# Antibody side chains at the surface of a RelE/ParE family toxin

The target, a RelE/ParE family toxin from a type II toxin-antitoxin system: MNWGEVELEPEVVEWFDSLGQDDQETVIFYVDLLAERGVLLDEPYTRQLDGKLRELRFYLSREAVRITYWIASGRRIILLTVFRKHRMRETAEIDRAVRAMKRCAAEAHTVEEEEIHG

The starting antibody Fv, with chains VH and VL: VH: QVQLQQSGPRLVRPSQTLSLTCAISGDSITSRDYFWSWIRQSPSRGLEWLGRTYFQFRWFDDYAVSVKSRITVNPDTSRNQFTLQLNSVTPEDTALYYCARADINFDTGDQYIDYWGQGTLVTVSS VL: QSALTQPASVSGSPGQSITISCTGTSSDIGGFDYVSWYQQHPDKAPKVLLYEVSKRYSGVSSRFSGSKSGNTASLTISGLQAEDQADYHCSSFSGDEAYVFGGGTKLTVL

This is the structural model for those sequences.
């Protein structure tokens, strides 16, 4: 029984579709683990980046991969961006993920307002 | 204290398989904090990373392009050790072979080698 | 062929400072902050001195420091001591995290 439901932003979908089968298997494993445990999945698998923004951490083929995500209302786990680590702090990638999260949050709020008025 | 203890034959004939073992004490080979690696050193090429094995949710391995068609690195969890097998050796494979532990830094993504075995000089000669 | 270029040898007198360079490309040293330095005394295995360009491994003297500019990383040893006479190796990630090493530098303390 999963804790929440995982949703992928277009960047993550496109990246996932570009992977070979063994790499897709690895991604599915960690995303399923996140869906199963939700807020209880912590280090070393996840880390907080900025406010509600978090990252899922694993190795994929030789690379340290990060998928940024946040947990929206209704136990929705939304995968925002993906990148490879090159240094301790990837400031540009964190900033980009924060912007993606804010866009996503605005969309989620609009959907709830539509349901209430609709 | 972590120690890596190597064993294996020091003389191998051309076309045969070079096989070395690295026994780990003070750590578990299944720790997600480490990569278990093989590195060799020769006067002509210096230090050369060959490959590694590591555990995430199952065992994974990665091999250097230069040897990937001939190399296998295998974990043995029951003995807390890992092996190197290098097939079809030539005199160019003569080198001092090291097993090594790489410490994974999940915050930065770095993975530097913090423990080395004692080294095994393997000569490939007829 | 080493992927990273180091000088074959350097020398200095006790008390002096020396710098060992390690030059690669934008695909390794230029693209990653995952540069490490290893010290190797004769007939011994290498030991890590620095990682992540400039971080000292536990127990390593502050006489050892590291830096990087563009595609070149540098190890600086200040206050040279006789015990510093050894081979020094740099390493970096390259491409999809494959390790690459320099050819090594023999340091002689005169």
């Amino acid at each position: 029984m999963n804790w929440g439901e995982v949703e992928l932003e277009p960047e993550v979908v496109e990246w996932f579709d570009s992977l070979g089968q063994d790499d897709q298997e690895t991604v599915i494993f960690y995303v399923d683990l996140l869906a199963e445990r939700g807020v209880l999945l912590d280090e070393p698998y996840t880390r907080q980046l900025d406010g509600k923004l978090r990252e899922l951490r694993f190795y994929l083929s030789r690379e340290a991969v990060r998928i940024t995500y946040w947990i929206a209302s209704g136990r929705r786990i939304i995968l925002l961006t993906v990148f490879r680590k090159h240094r301790m702090r990837e400031t540009a990638e964190i900033d980009r993920a924060v912007r993606a999260m804010k866009r996503c949050a605005a969309e989620a709020h609009t959907v709830e307002e539509e349901e209430i008025h609709g | 204290q972590v120690q890596l203890q190597q064993s294996g034959p020091r003389l191998v004939r051309p076309s045969q398989t070079l096989s070395l073992t690295c026994a780990i004490s003070g750590d578990s080979i299944t720790s997600r904090d480490y990569f278990w690696s093989w590195i060799r050193q020769s006067p002509s090429r210096g230090l050369e990373w060959l490959g590694r094995t590591y555990f995430q949710f199952r065992w994974f391995d990665d091999y250097a392009v230069s040897v990937k068609s001939r190399i296998t690195v295998n974990p043995d969890t029951s003995r807390n050790q890992f092996t190197l097998q290098l097939n079809s050796v030539t005199p160019e494979d003569t080198a001092l072979y090291y097993c090594a532990r790489a410490d994974i830094n999940f915050d930065t993504g770095d993975q530097y080698i913090d423990y080395w075995g004692q080294g095994t000089l393997v000569t490939v000669s007829s | 062929q080493s992927a990273l270029t180091q000088p074959a040898s350097v020398s200095g007198s006790p008390g002096q400072s020396i710098t060992i360079s390690c030059t690669g490309t934008s695909s390794d040293i230029g693209g990653f902050d995952y540069v490490s330095w290893y010290q190797q005394h004769p007939d011994k295995a290498p030991k890590v001195l620095l990682y992540e360009v400039s971080k000292r491994y536990s127990g390593v003297s502050s006489r050892f420091s590291g830096s990087k500019s563009g595609n070149t990383a540098s190890l600086t040893i200040s206050g040279l001591q006789a015990e510093d006479q050894a081979d020094y190796h740099c390493s970096s990630f390259s491409g999809d995290e494959a390790y690459v090493f320099g050819g090594g530098t023999k340091l002689t303390v005169l």

The site spans a helical face (T26, F29, Y30), a loop carrying Y45, strands bearing R47, R57, Y59 and R66, and loops at R62 and from K85 to M88. It is rich in aromatic and positively charged side chains.

Antibody residues always carry the prefix VH or VL, and unprefixed residues belong to the target. Numbering is sequential along each chain and follows no antibody scheme. All structures and binding outcomes here come from computational prediction, and none is measured. Each variant is made from, and compared with, the best design so far, called the working design.

## CDR-H3 and the light-chain loops

The first variant is VH D107E + VL Y34L. VH D107 forms salt bridges with R47 and R57, while VL Y34 lies against K85, H86 and R87. Predicted binding is reduced. No reliable complex emerges, but the longer acid may fit the arginines differently, and leucine cannot reproduce the tyrosine's hydrogen bond to the R87 backbone.

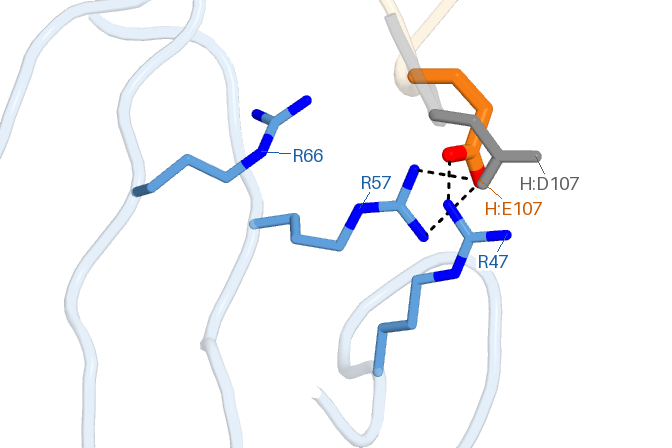
VH D107E beside target R47, R57 and R66, with the old side chain gray, the new one orange and target residues blue. Only one of the repeated predictions is pictured each time, with dashes for its possible hydrogen bonds; the text counts only contacts that most of the models share.

VH G109E + VL E97R changes a glycine that grazes Y59, A64 and R66, and a glutamate at the edge of R62. It scores far below the working design, and its placement is uncertain. Glycine may allow a close approach that a side chain obstructs, and the charge reversal could repel R62.

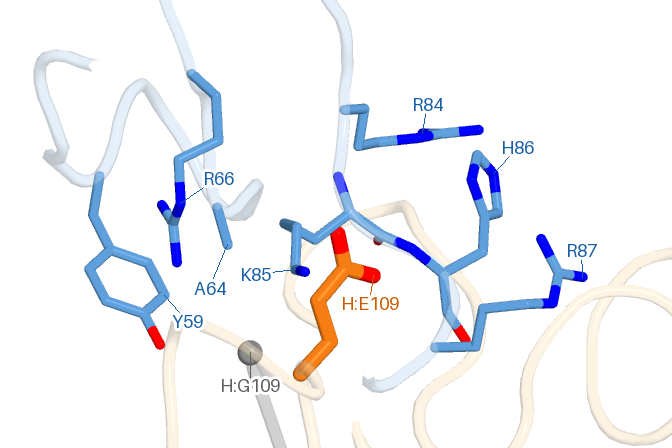
VH G109E overlaid on the earlier complex, near target Y59, A64, R66 and R84 to R87.

In VH F106R + VL D33Q, the original phenylalanine rests on Y59 and hydrogen-bonds through its backbone to R57 and R66. The aspartate pairs with R87 and shares a backbone hydrogen bond with H86. The modelled interaction gets weaker. VH R106 keeps the backbone bonds but loses the Y59 packing, and VL Q33 only brushes R87 and M88. Either loss could explain the decline.

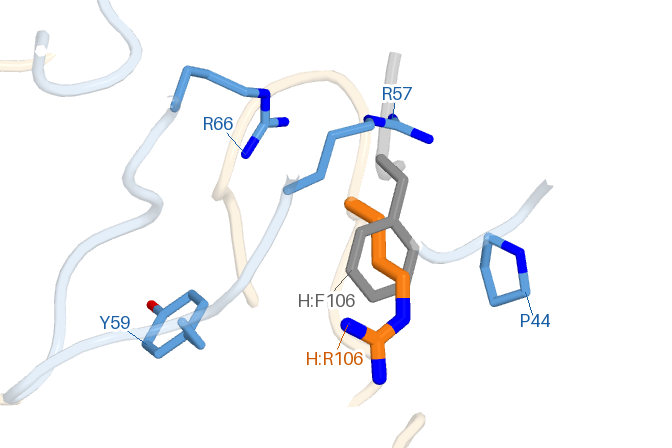
VH F106R among target P44, R57, Y59 and R66.

VH F106Y + VL G31L adds a hydroxyl to the ring on Y59 and replaces a glycine whose backbone bonds to R87. The calculation strongly disfavors it. With no dependable structure, the cost cannot be divided between the hydroxyl and a leucine that might distort CDR-L1.

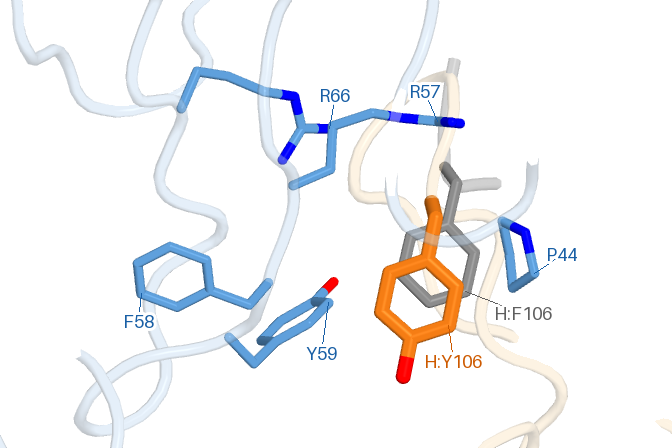
VH F106Y with target P44, R57, F58, Y59 and R66.

VH F106H + VL Y34R edits the aromatic residues lying on Y59 and on K85 to R87. Predicted binding is greatly reduced, and the docking is unresolved. Histidine offers a smaller, more polar ring, and the arginine would face an already basic loop, so both may contribute.

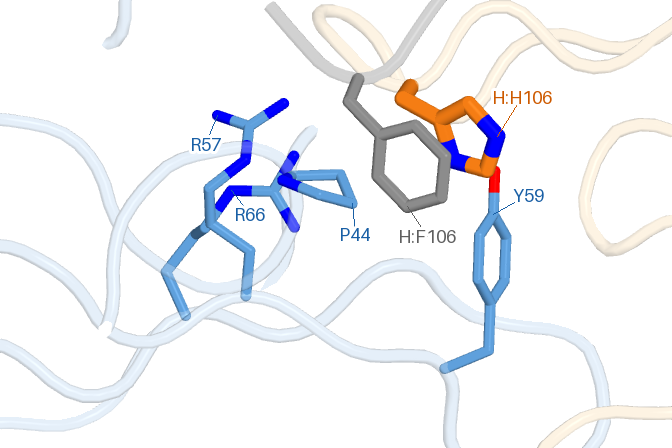
VH F106H near target P44, R57, Y59 and R66.

## CDR-H2 and the helical face

VH F57S + VH T108F removes a ring that touches T26, F29 and Y30, and enlarges a threonine that sits against M88. The modelled interaction gets much weaker, with no trustworthy arrangement to inspect. Serine may be too short to engage the helix, or phenylalanine too bulky beside M88.

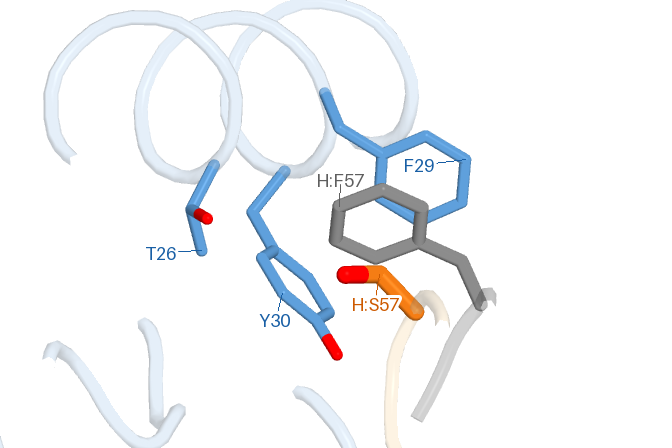
VH F57S superimposed on the earlier complex, with target T26, F29 and Y30.

VH F57R + VH R58Y changes the same ring and its neighbor, which forms a salt bridge with E25. This variant scores far below the working design. Its contacts cannot be assigned, but tyrosine cannot keep that salt bridge, and a positive charge at VH 57 may suit this basic surface poorly.

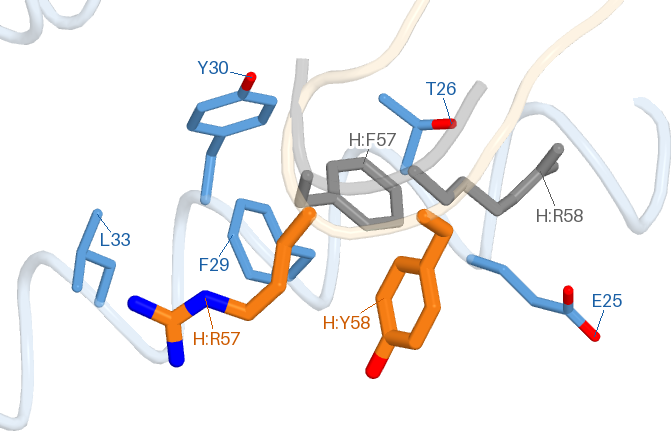
VH F57R + VH R58Y alongside target E25, T26, F29, Y30 and L33.

## CDR-H3 around Y59 and M88

VH G109R + VL D96L replaces the glycine near Y59, A64 and R66, and an aspartate that lightly contacts R62. It is heavily disfavored by the calculation, which settles on no clear binding mode. Variants with either charge at VH 109 fare badly, suggesting a limit on space or backbone shape, although each carries a second edit.

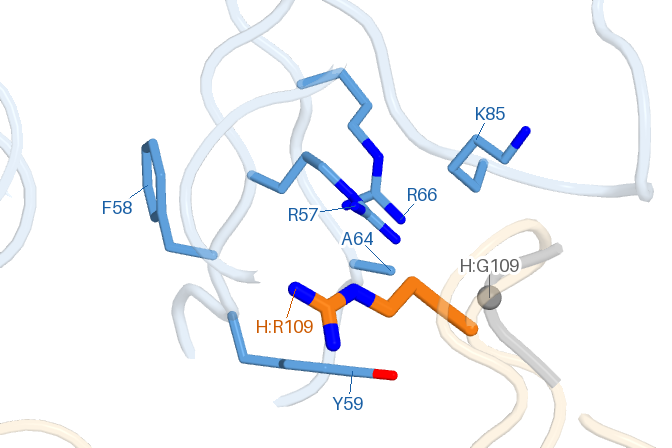
VH G109R overlaid on the earlier complex, among target R57, F58, Y59, A64, R66 and K85.

In VH T108L + VL G95Y, the threonine being replaced touches M88 and the glycine just reaches R84. Predicted binding drops sharply. The geometry is uncertain, but both edits add bulk, making crowding a plausible cause.

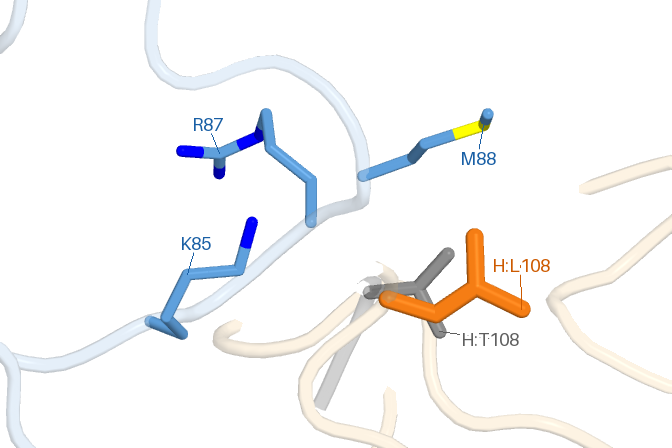
VH T108L beside target K85, R87 and M88.

VH F35V + VH F106A replaces two rings that both lean on Y59. The modelled interaction becomes far weaker and yields no credible complex. The smaller side chains probably leave Y59 without much of its hydrophobic cover.

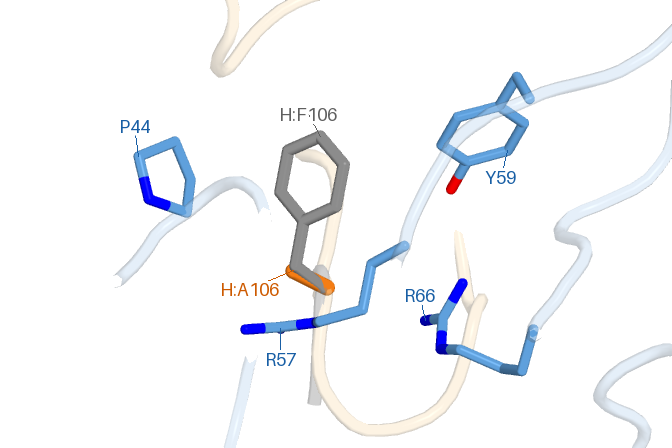
VH F106A placed on the earlier complex, with target P44, R57, Y59 and R66.

VH F106W + VL F32Y changes the phenylalanines lying on Y59 and H86, respectively. Predicted binding is improved, and this becomes the working design. VH W106 retains the backbone bonds to R57 and R66 while spreading across P44, R57, F58 and Y59. VL Y32 stays on H86, and elsewhere VH Q111 gains a hydrogen bond to the R62 backbone. The broad indole plausibly covers surface that phenylalanine leaves open, though neither edit is tested alone.

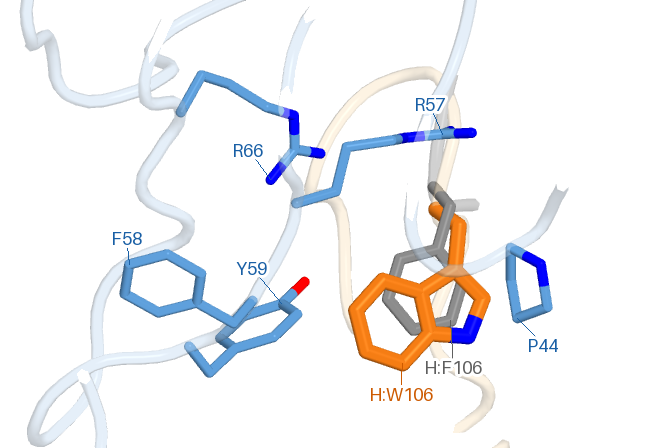
VH F106W with target P44, R57, F58, Y59 and R66.

## The helix and the Y45 loop

Next comes VH F57E + VL G95S. In the working design, VH F57 touches E25, T26 and F29, and VL G95 has no consistent target contact. The variant scores far above the working design, and both edits are carried forward.

VH E57 lies along F29, L33 and Y45, forms a salt bridge with R37 and hydrogen-bonds to Y45. VL S95 only grazes E63. Neighboring contacts rearrange, with VH R32 trading its hydrogen bond to Y45 for one to the E43 backbone. Glutamate probably suits this spot because its methylenes can pack while its carboxylate reaches polar partners, a combination neither serine nor arginine offers. The VL edit may also contribute.

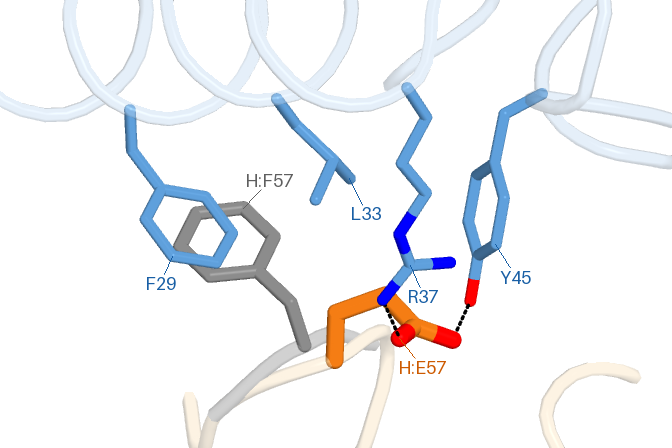
VH F57E with target F29, L33, R37 and Y45, the earlier antibody overlaid on the new complex.

VH R32V + VH F60I shortens an arginine that bonds to E43 and covers P44 and Y45, and replaces a ring resting on T26, F29 and Y30. The modelled interaction gets weaker. VH V32 retains only P44, VH I60 scarcely reaches Y30, and VH E57 loses its hydrogen bond to Y45. New contacts elsewhere, including a salt bridge from VH D62 to R62, apparently do not make up for the lost coverage.

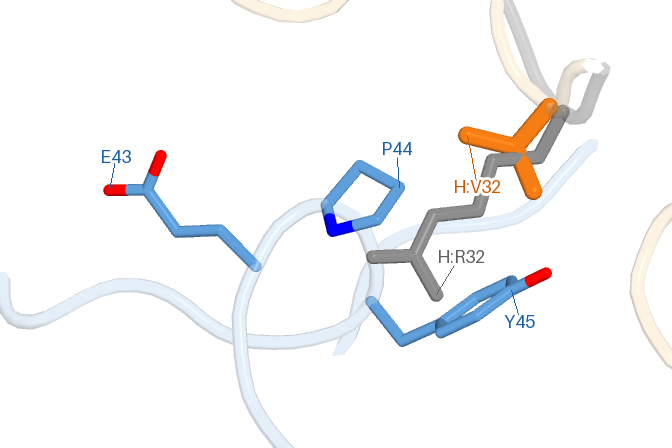
VH R32V beside target E43, P44 and Y45.

## The R62 loop and neighboring strands

VH R52Y + VH Q111Y edits an arginine at the fringe of R62 and the glutamine that bonds to its backbone. The calculation strongly disfavors the pair. Neither tyrosine finds a lasting contact, and the antibody shifts, losing the bond from VH R32 to E43 and the packing of VH E57 on L33. The rings may be too bulky for the previous orientation, which would explain how local edits disturb distant contacts.

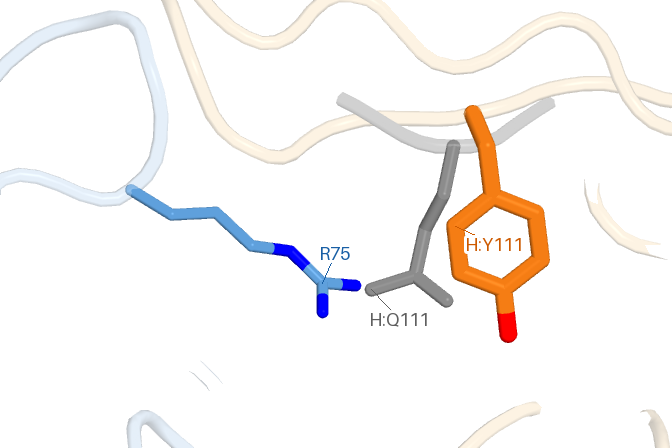
VH Q111Y and target R75, with the earlier antibody overlaid on the new complex.

In VH D107E + VL A98R, the aspartate bridges R47 and R57, and the alanine sits against R62. Predicted binding is reduced. VH E107 keeps both salt bridges, whereas VL R98 only skims S61 and R62, and VH Q111 loses its bond to R62. Disruption around R62 is the more visible explanation. Both variants containing VH D107E score lower, but these contacts show no clear penalty for the longer acid.

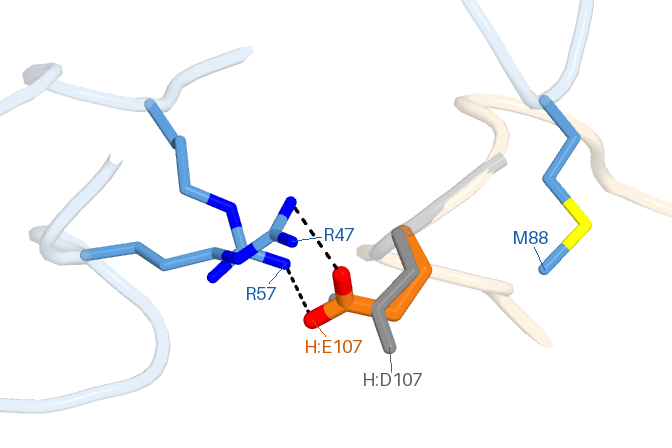
VH D107E with target R47, R57 and M88.

VH R58F + VH I104K replaces side chains that lie against F29 and Y59, respectively. It scores far below the working design. VH F58 makes no persistent contact, VH K104 still touches Y59, and contacts with L33, E43 and Y45 are lost elsewhere. A loosened hold on the helix, or the cost of partly burying a lysine, may be responsible.

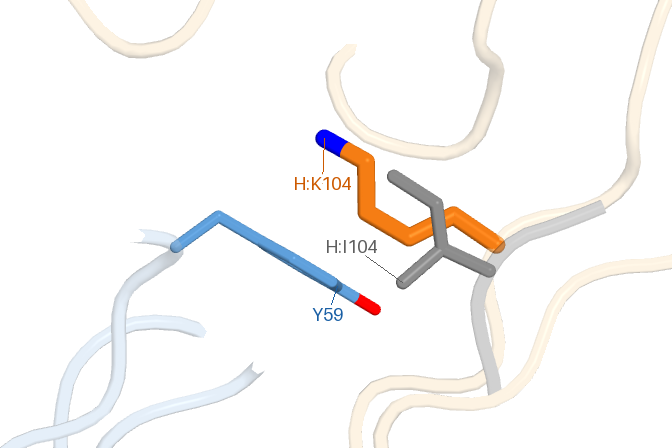
VH I104K next to target Y59.

## The interface as a whole

The best design overall carries VH F57E + VH F106W + VL F32Y + VL G95S. It scores far above the start, and its interface is confidently predicted.

Its sequence: VH: QVQLQQSGPRLVRPSQTLSLTCAISGDSITSRDYFWSWIRQSPSRGLEWLGRTYFQERWFDDYAVSVKSRITVNPDTSRNQFTLQLNSVTPEDTALYYCARADINWDTGDQYIDYWGQGTLVTVSS VL: QSALTQPASVSGSPGQSITISCTGTSSDIGGYDYVSWYQQHPDKAPKVLLYEVSKRYSGVSSRFSGSKSGNTASLTISGLQAEDQADYHCSSFSSDEAYVFGGGTKLTVL

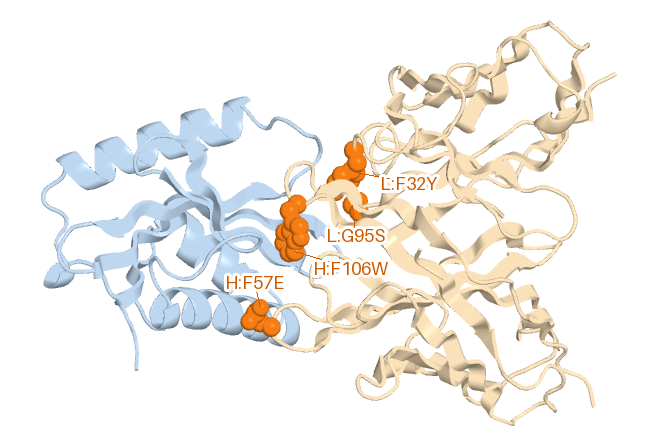
The final complex, with the target pale blue, the antibody pale orange and side chains that differ from the start as orange spheres.

Because every variant pairs two edits, preferences at single positions remain inferences. At the center, the predictions favor hydrophobic cover for Y59 from VH F35, VH I104 and a broad tryptophan at VH 106 that also reaches P44 and Y45. Around it, they favor acids facing arginines: VH E57 with R37, VH D107 with R47 and R57, and VL D33 with R87.

Toward the edges, they favor a ring at VH 60 on the helix, a long arginine at VH 32 along E43 to Y45, and tyrosines at VL 32 and VL 34 against H86, with VL Y32 also bonding to E63. Compact residues appear to suit VH 108, VH 109, VL 95 and VL 98. The predictions argue against adding positive charge near this basic surface, shrinking the rings that cover Y59, and crowding the approaches to M88 and R62.